Designing a nanobody against bacterial GDP-mannose pyrophosphatase

The target, GDP-mannose pyrophosphatase: MNKAIVNHTALIRKGRVFDFYAENVTLPNGVTMDMEVIRHPGAAAIVAVLDDGRILLLKQYRHAVGGFIWEIPAGTLDPGEDVDTCAARELTEETGYTAGQIEKLAEILPLPAYSDERIYLYLATGLSLAEQNLDEDELLFVHPVALSDALGMVADGTIQDAKTIAGLHLAAARLVKPENVQR

The starting nanobody, numbered sequentially along its chain: DVQLVESGGGLVQPGGSLRLSCAYSGSNVSFLLIDWYRQAPGKERELVAGIQSFPYEPADSTNYADSVKGRFTISRDSAKNTVYLQMNSLKPEDTAVYYCNAILKSDGKPYEYWGQGTQVTVSS

Modelled complex:
């Protein structure tokens, strides 16, 4: 009832990862305006924890910010792909590790002001080394980092990536839950 | 072939200073990013400081671990293809092997390299 009415949708550009639209909408308050919207297939991001407690961080090149930034492994869903399958696949492709156990931490909206992208955050444990298989446009280097050190990197501004900040803190909270501590 | 050579380690008293150097060389090698790591005996390797150049920016971007802020300074001399870590007010807790980690553009593509390490010992 209180959703906007989409009067017209025009594809501005079909992107490699997302599509860019101009939409004329009438908002629930009756205001009619043009809005730019990014339609994104969604992504999975993974906090992968080695048996010694280090997590797999990436130095990943991001053209949009012009350099390397620190991120957890992440990637876009393939058409029709289940999100759990995507998380496992992207972890292995980007880091070369397979997980024995993967569990969902959260779903986040990184940029809801203009994108419908949803990122599904996962915690992965029981890691085993396999083979990395990067896409042609992925430029990244894997760095195991103790979880406490990674949280310090968030605090000192070294890590600025939103999904990484969220994932690291949610994973830390999960790993010290009273149920887990009693074991 | 690309080479990455650390130097400048040694034995120093608490409160003293050292300057580490990370020199890179090779055919068509250009700087993208250098980080300094350290590893104390029985501990995991940890990030200490980093320096990265960004397109269209006149100055390099630097970052530091909280444990070294105000005491350590990372800098680059592009004419010498060298990154320095100036370490002042050294403490026994700074004792470690220091490693240079570099992402360098070689033959048009970026690659990651590790140095062999240089020992820093802070002891009375």
């Amino acid at each position: 009832m209180n959703k906007a009415i989409v009067n017209h949708t025009a594809l501005i550009r079909k992107g490699r990862v997302f599509d860019f639209y101009a939409e004329n909408v009438t908002l629930p308050n009756g205001v009619t305006m043009d809005m730019e919207v990014i339609r994104h297939p969604g992504a999975a991001a993974i906090v992968a924890v080695l048996d010694d407690g280090r997590i797999l961080l990436l130095k990943q090149y991001r053209h949009a910010v012009g350099g390397f930034i620190w991120e957890i492994p992440a990637g876009t869903l393939d058409p029709g792909e289940d999100v759990d399958t995507c998380a496992a696949r992207e972890l292995t492709e980007e880091t070369g590790y397979t997980a024995g156990q993967i569990e969902k931490l959260a779903e986040i909206l990184p940029l809801p002001a203009y994108s419908d992208e949803r990122i599904y955050l996962y915690l992965a444990t029981g890691l085993s080394l396999a083979e990395q298989n990067l896409d042609e446009d992925e430029l990244l280097f894997v760095h195991p980092v103790a979880l406490s050190d990674a949280l310090g990197m968030v605090a000192d501004g070294t890590i600025q990536d939103a999904k990484t900040i969220a994932g690291l803190h949610l994973a830390a909270a999960r790993l010290v839950k009273p149920e887990n501590v009693q074991r | 072939d690309v080479q990455l050579v650390e130097s400048g380690g040694g034995l120093v008293q608490p409160g003293g200073s050292l300057r580490l150097s990370c020199a890179y060389s090779g055919s068509n090698v250009s700087f993208l990013l250098i980080d300094w790591y350290r590893q104390a005996p029985g501990k995991e390797r940890e990030l200490v400081a980093g320096i990265q150049s960004f397109p269209y920016e006149p100055a390099d971007s630097t970052n530091y671990a909280d444990s070294v802020k105000g005491r350590f300074t990372i800098s680059r001399d592009s004419a010498k293809n060298t990154v320095y870590l100036q370490m002042n007010s050294l403490k026994p807790e700074d004792t470690a092997v220091y490693y240079c980690n570099a992402i360098l553009k070689s033959d048009g593509k970026p690659y990651e390299y590790w140095g062999q390490g240089t020992q820093v010992t802070v002891s009375s």

All structures and effects described here come from computation, and none has been measured.

1. Problem: In what direction, if any, would the binder swaps L33E/P110Y/E112K move predicted binding? Solution: Steeply downward, with no reliable pose. In the starting binder, Leu33 of CDR1 rests on the target's Phe68. In CDR3, Pro110 meets the target's Leu139, while Glu112 lies against its Phe141 and hydrogen-bonds to its His143. Burying a charge or reversing one could be costly, but the three swaps cannot be judged separately.

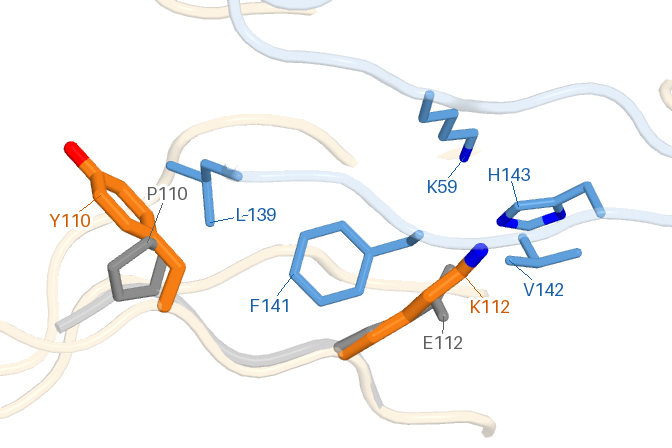
P110Y/E112K overlaid on the earlier pose, with old side chains gray, new ones orange, and target residues, including Leu139, Phe141 and His143, blue. The close-ups each come from a single predicted structure, whose polar contacts are dashed; some don't hold up in repeat predictions, and the text doesn't count them.

2. Problem: Does I103F/Y111S/E112Q leave the predicted affinity intact? Solution: No, it drops sharply, and the complex cannot be modelled with confidence. The binder's Ile103, in CDR3, sits against the target's Phe68 and Phe141, whereas its Tyr111 only grazes the latter. A ring at 103 may fit poorly, or the charge of Glu112 may be missed.

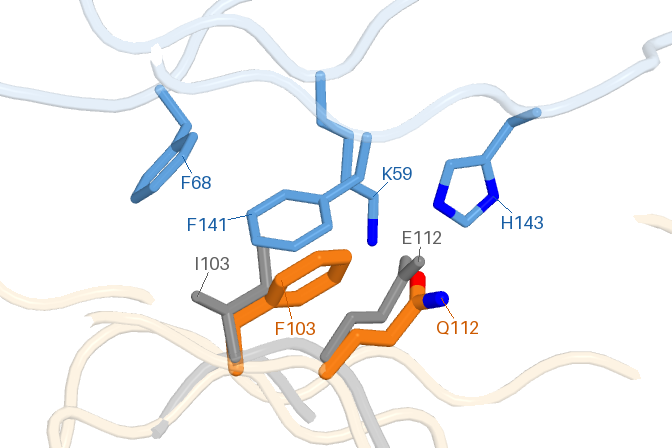
I103F/E112Q overlaid on the earlier pose, near the target's Phe68, Phe141 and His143.

3. Problem: If the binder carried D35W/F54T/I103M, would its modelled binding get stronger? Solution: No, it would weaken greatly, leaving no dependable pose. The binder's Asp35, in CDR1, forms a salt bridge with the target's Lys59, which tryptophan cannot replace. Threonine also offers less surface than the CDR2 residue Phe54, which covers the target's Gly66 and Gly67, and methionine reshapes the contact at 103.

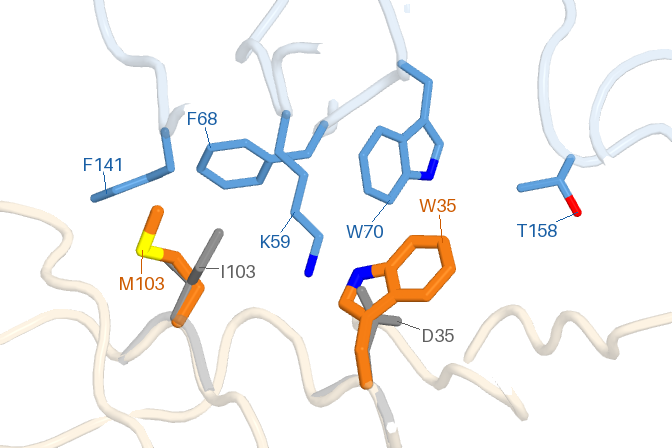
I103M/D35W overlaid on the earlier pose, near the target's Lys59, Phe68 and Phe141.

4. Problem: Is F54W/I103E likely to be harmful to binding? Solution: Yes, it is predicted to be very harmful, and the binder's placement becomes uncertain. Glutamate would bring a charge to the two target phenylalanines that Ile103 touches, a plausible penalty. The larger ring over the target's glycines may contribute too.

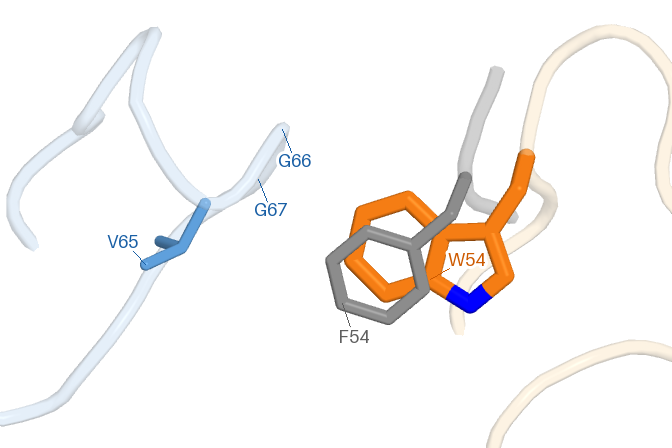
F54W overlaid on the earlier pose, near the target's Val65, Gly66 and Gly67.

5. Problem: Does P55S/I103F/E112W make the modelled binder stick better? Solution: No, predicted binding is much worse, with no trustworthy pose. The binder gives up Pro55, which rests on the target's Gly66 from CDR2, along with both CDR3 side chains that lie against the target's Phe141. Offering more rings to an aromatic patch does not guarantee that they fit.

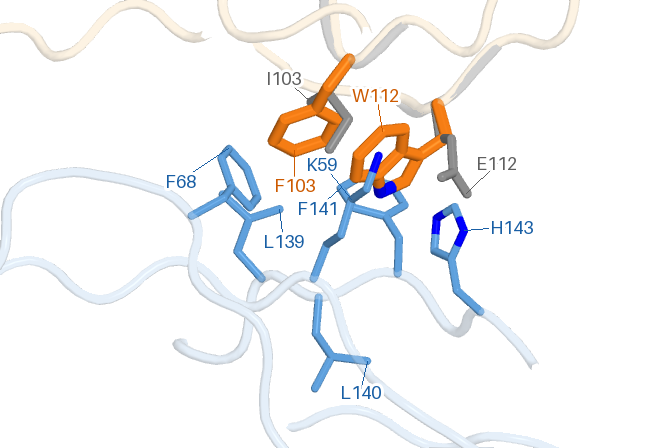
E112W/I103F overlaid on the earlier pose, near the target's Phe68, Phe141 and His143.

6. Problem: Which way, if any, would L33Y/P110L move computed binding? Solution: Far downward, and no convincing pose emerges. Both swaps enlarge binder side chains that already touch the target, at its Phe68 and Leu139 respectively. A mismatch in shape is possible, but the contacts do not reveal where.

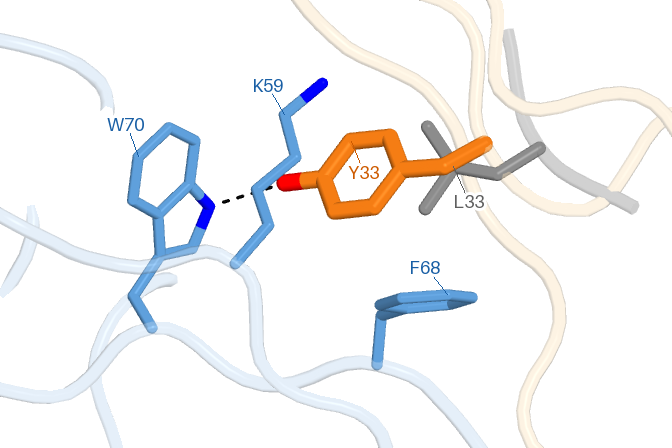
L33Y with the target's Lys59, Phe68 and Trp70.

7. Problem: Is the predicted affinity preserved with F54Y/I103D? Solution: No, it falls a long way, and the pose is unreliable. Tyrosine adds only a hydroxyl to the ring over the target's glycines. Aspartate is the more drastic change, putting a short, charged group where Ile103 meets two target rings, so it is the likelier suspect, though neither swap is isolated.

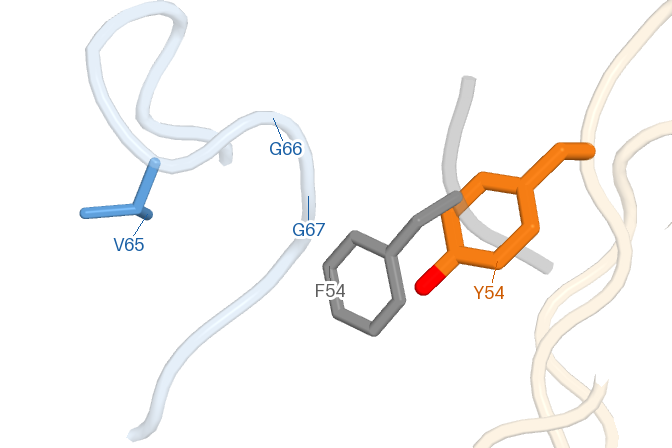
F54Y overlaid on the earlier pose, near the target's Val65, Gly66 and Gly67.

8. Problem: Would a binder carrying D35Y/Q52W/E112W be expected to bind more strongly? Solution: No, it is predicted to weaken severely, with no credible pose. In CDR2, Gln52 lies against the target's Gly67 and Phe68 and hydrogen-bonds to the latter's backbone. This candidate replaces it along with the binder's partners for the target's Lys59 and His143, putting three polar links at risk together.

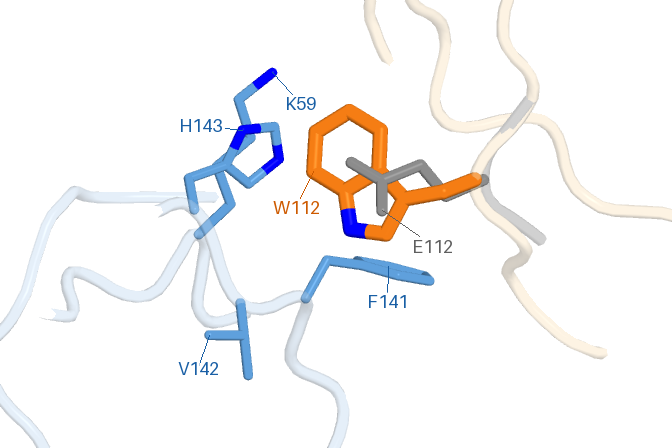
E112W overlaid on the earlier pose, near the target's Phe141 and His143.

9. Problem: Is P110A/Y111F likely to hurt binding? Solution: No, the prediction is neutral. The binder's Ala110 still meets the target's Leu139, and its Phe111 grazes the target's Phe141 just as tyrosine does. A like-charge approach between binder Glu46 and target Asp149 disappears without evident benefit. Neither the proline ring nor the hydroxyl seems essential, and the starting design is kept.

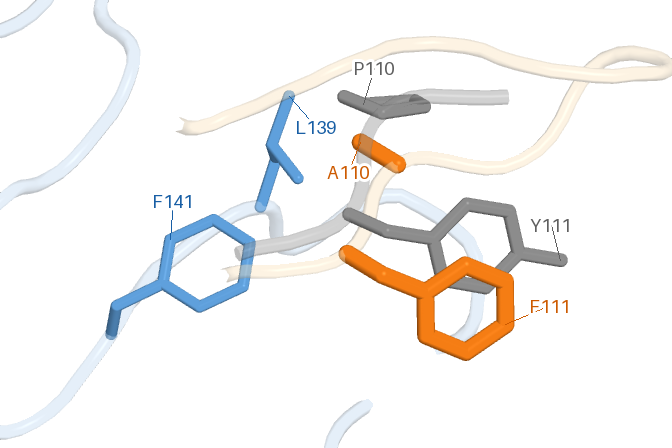
P110A/Y111F with the target's Leu139 and Phe141.

10. Problem: Does L33M/I34V tighten the modelled binder's hold on the target? Solution: Yes, predicted binding improves. The binder's Met33 keeps leucine's contact with the target's Phe68 and also reaches its Lys59, probably because the chain is longer and more flexible. Binder position 34 makes no lasting target contact before or after, though it could help indirectly. Both swaps enter the best design so far.

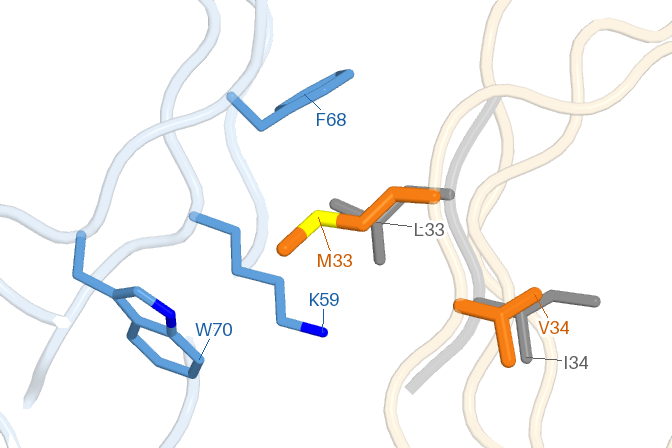
L33M/I34V with the target's Lys59, Phe68 and Trp70.

11. Problem: In what direction would M33L/N101L/E112W shift predicted binding? Solution: Sharply downward, without a reliable pose. Beyond undoing the methionine swap, this candidate removes the hydrogen bond from Asn101 in CDR3 to the target's Lys59 and replaces Glu112 beside the target's His143. Leucine at 33 supports a pose in the starting binder, so suspicion falls mainly on the other two swaps.

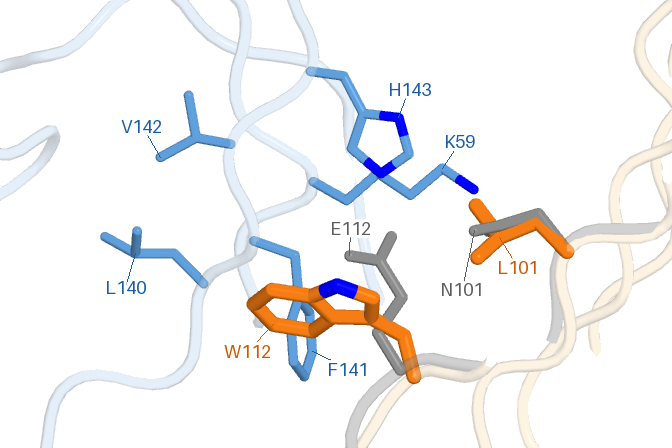
E112W/N101L overlaid on the earlier pose, near the target's Lys59, Phe141 and His143.

12. Problem: Does the computed affinity survive F54Y/E112P? Solution: No, it drops steeply, and the pose is in doubt. In the best design so far, Phe54 covers the target's Val65, Gly66 and Gly67, where a hydroxyl may be unwelcome. Proline at 112 cannot make glutamate's hydrogen bond to the target's His143 and may also distort the binder's backbone.

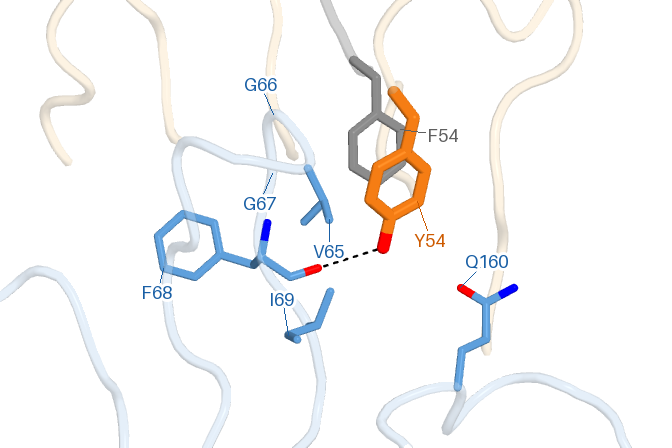
F54Y with the target's Val65, Gly66, Gly67 and Ile69.

13. Problem: With L32I/D35V/E112Y, would modelled binding get stronger? Solution: No, it would weaken greatly, and no pose can be trusted. Leu32 in CDR1 touches the target's Phe68, and isoleucine is a modest change there. Losing both acids, the binder's partners for the target's Lys59 and His143, seems the more probable cause.

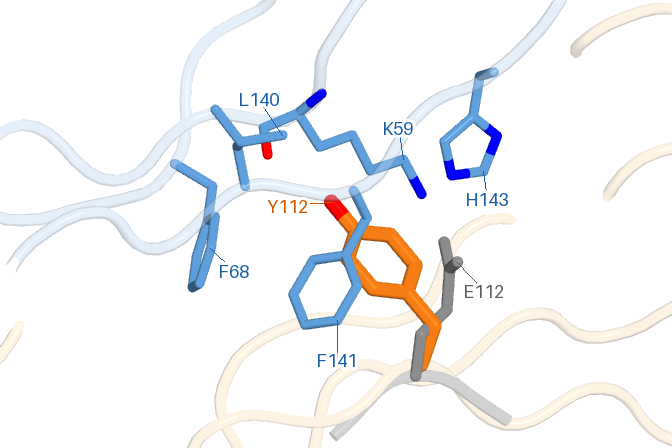
E112Y overlaid on the earlier pose, near the target's Phe141 and His143.

14. Problem: Is M33W/F54Q likely to be detrimental? Solution: Yes, predicted binding is worse. The binder's Trp33 adds the target's Ile69 and Trp70 to methionine's contacts, and its Tyr37 settles against the target's His143. However, binder Gln54 loses phenylalanine's hold on the glycine stretch, and binder Gln52 loses both its packing and its hydrogen bond to the target backbone. The CDR2 losses appear to outweigh the gains.

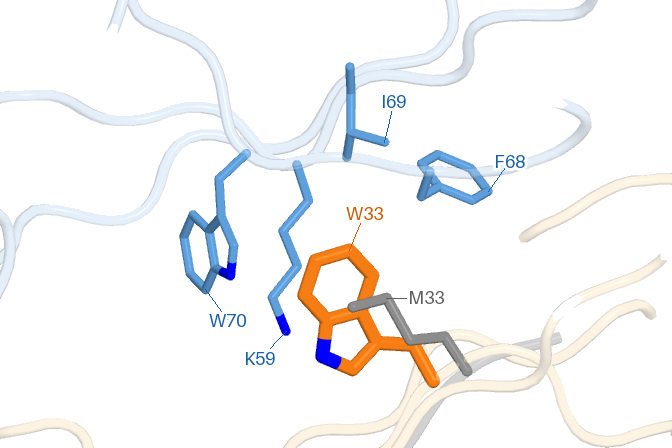
M33W with the target's Lys59, Phe68, Ile69 and Trp70.

15. Problem: Does L32F/P55D/P110V make the binder stick better in the model? Solution: Yes, predicted binding improves. The binder's Phe32 now touches the target's Tyr61 as well as its Phe68. Binder Asp55 keeps proline's contact with the target's Gly66 and adds hydrogen bonds to that residue's backbone and to the target's Tyr61; unlike proline, it has a backbone NH to offer. Binder Val110 reaches the target's Phe68 in addition to Leu139, and binder Tyr56 comes to rest on the target's Gly66. Although Met33 slips off the target's Phe68 and Gln52 off its Gly67, all three swaps carry forward and share the credit.

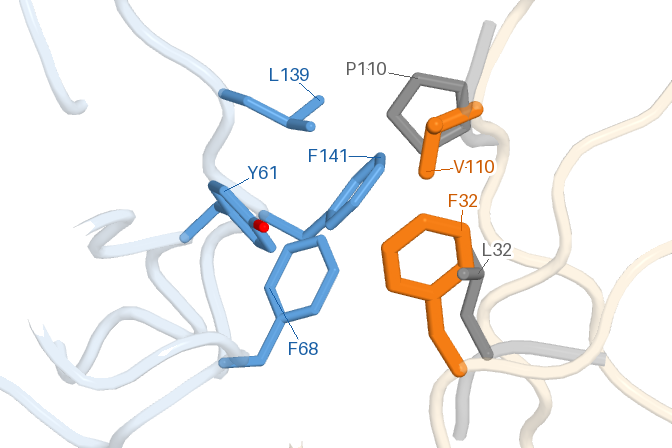
P110V/L32F with the target's Tyr61, Phe68 and Leu139.

16. Problem: Where would M33W/D55E/Y111S take predicted binding? Solution: It stays about where it is. The binder's Trp33 spreads from the target's Lys59 onto its Phe68, Ile69 and Trp70. Binder Glu55 keeps the backbone bond to the target's Gly66, but loses the packing there and the bond to the target's Tyr61, perhaps because it is too long. Binder position 111 remains marginal. Gains and losses may cancel, and these swaps are not kept.

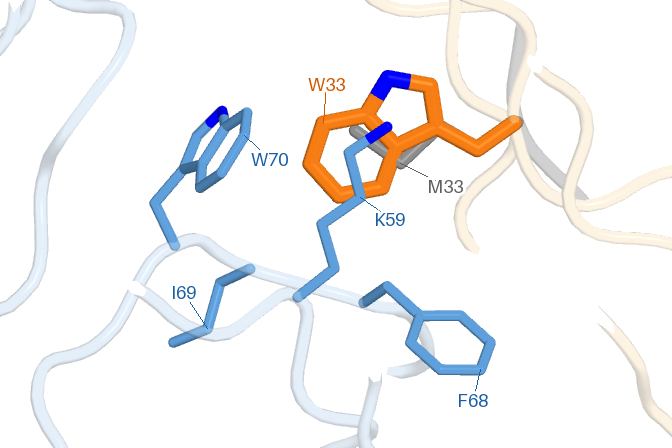
M33W with the target's Lys59, Phe68, Ile69 and Trp70.

17. Problem: Does V29I/F54L/Y111G leave the computed affinity intact? Solution: It actually increases. The swapped residues explain little themselves: Ile29 in CDR1 stays off the target, Gly111 remains marginal, and Leu54 only brushes the target's Gly66 and Gly67, where Phe54 lies against its Val65, Gly67 and Ile69. Elsewhere, binder Gln52 regains the target's Gly67, binder Tyr56 gains a hydrogen bond to the target's His63, and framework Asp66 meets the target's Asp156, while Val110 leaves the target's Phe68. The loops may simply seat better, and all three swaps join the best design so far.

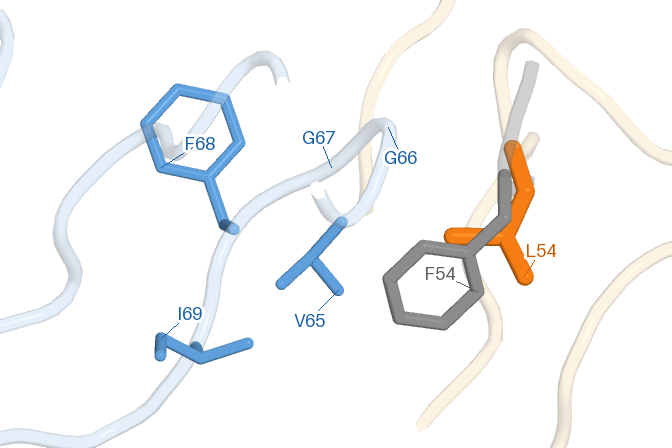
F54L with the target's Val65, Gly66, Gly67 and Ile69.

18. Problem: If the binder carried L54N/D55G/Y56D, would predicted binding get stronger? Solution: No, it would weaken. None of the three new CDR2 residues keeps a lasting contact. Gone are Asp55's bonds to the target's Tyr61 and Gly66, Tyr56's bonds to the side chain and backbone of the target's His63, and its packing on the target's Val65 and Gly66. Leu54 has little contact to lose, so the other two swaps probably matter more.

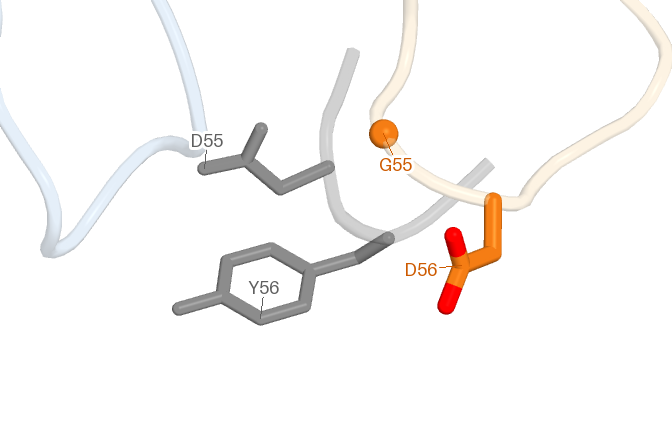
Y56D/D55G with the earlier binder overlaid on the new pose and no target residue near enough to draw.

The best design overall is candidate 17, which carries V29I/L32F/L33M/I34V/F54L/P55D/P110V/Y111G and is predicted to bind far better than the start, with a confidently modelled interface.

Its sequence: DVQLVESGGGLVQPGGSLRLSCAYSGSNISFFMVDWYRQAPGKERELVAGIQSLDYEPADSTNYADSVKGRFTISRDSAKNTVYLQMNSLKPEDTAVYYCNAILKSDGKVGEYWGQGTQVTVSS

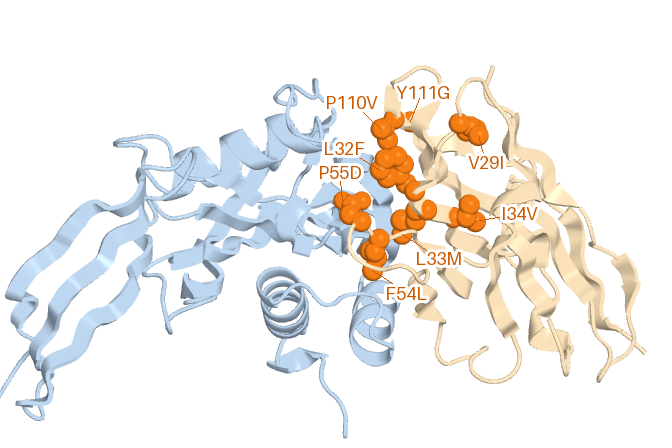
The final complex, with the target pale blue, the binder pale orange, and side chains that differ from the start as orange spheres.

What does this target want from a binder? The predictions favor a polar set of Asp35 and Asn101 for the target's Lys59, Glu112 for its His143, and Gln52 for the backbone of its Phe68. Alongside these they favor nonpolar packing: Ile103 against the target's Lys59, Phe68 and Phe141, Phe32 against its Tyr61 and Phe68, flexible Met33 on its Lys59, and a compact residue such as Val110 on its Leu139. In CDR2 they favor the short acid Asp55 and the hydrogen-bonding ring of Tyr56, which engage the target's Tyr61, His63 and Gly66, with leucine or phenylalanine at 54. Framework Asn63, Asp66 and Lys69 add untested contacts at the target's Asp156 and Thr158, while binder position 111 tolerates a wide range of sizes.

The predictions argue against replacing binder Asp35, Ile103 or Glu112, since every candidate that does so loses a reliable pose, though always with other swaps present. With the same caveat, they disfavor polar or larger side chains at 54, leucine or tyrosine at 110, and stripping the hydrogen-bonding groups from 55 and 56. Extra contact, as with Trp33, brings no predicted gain in the candidates where hydrogen bonds are lost elsewhere.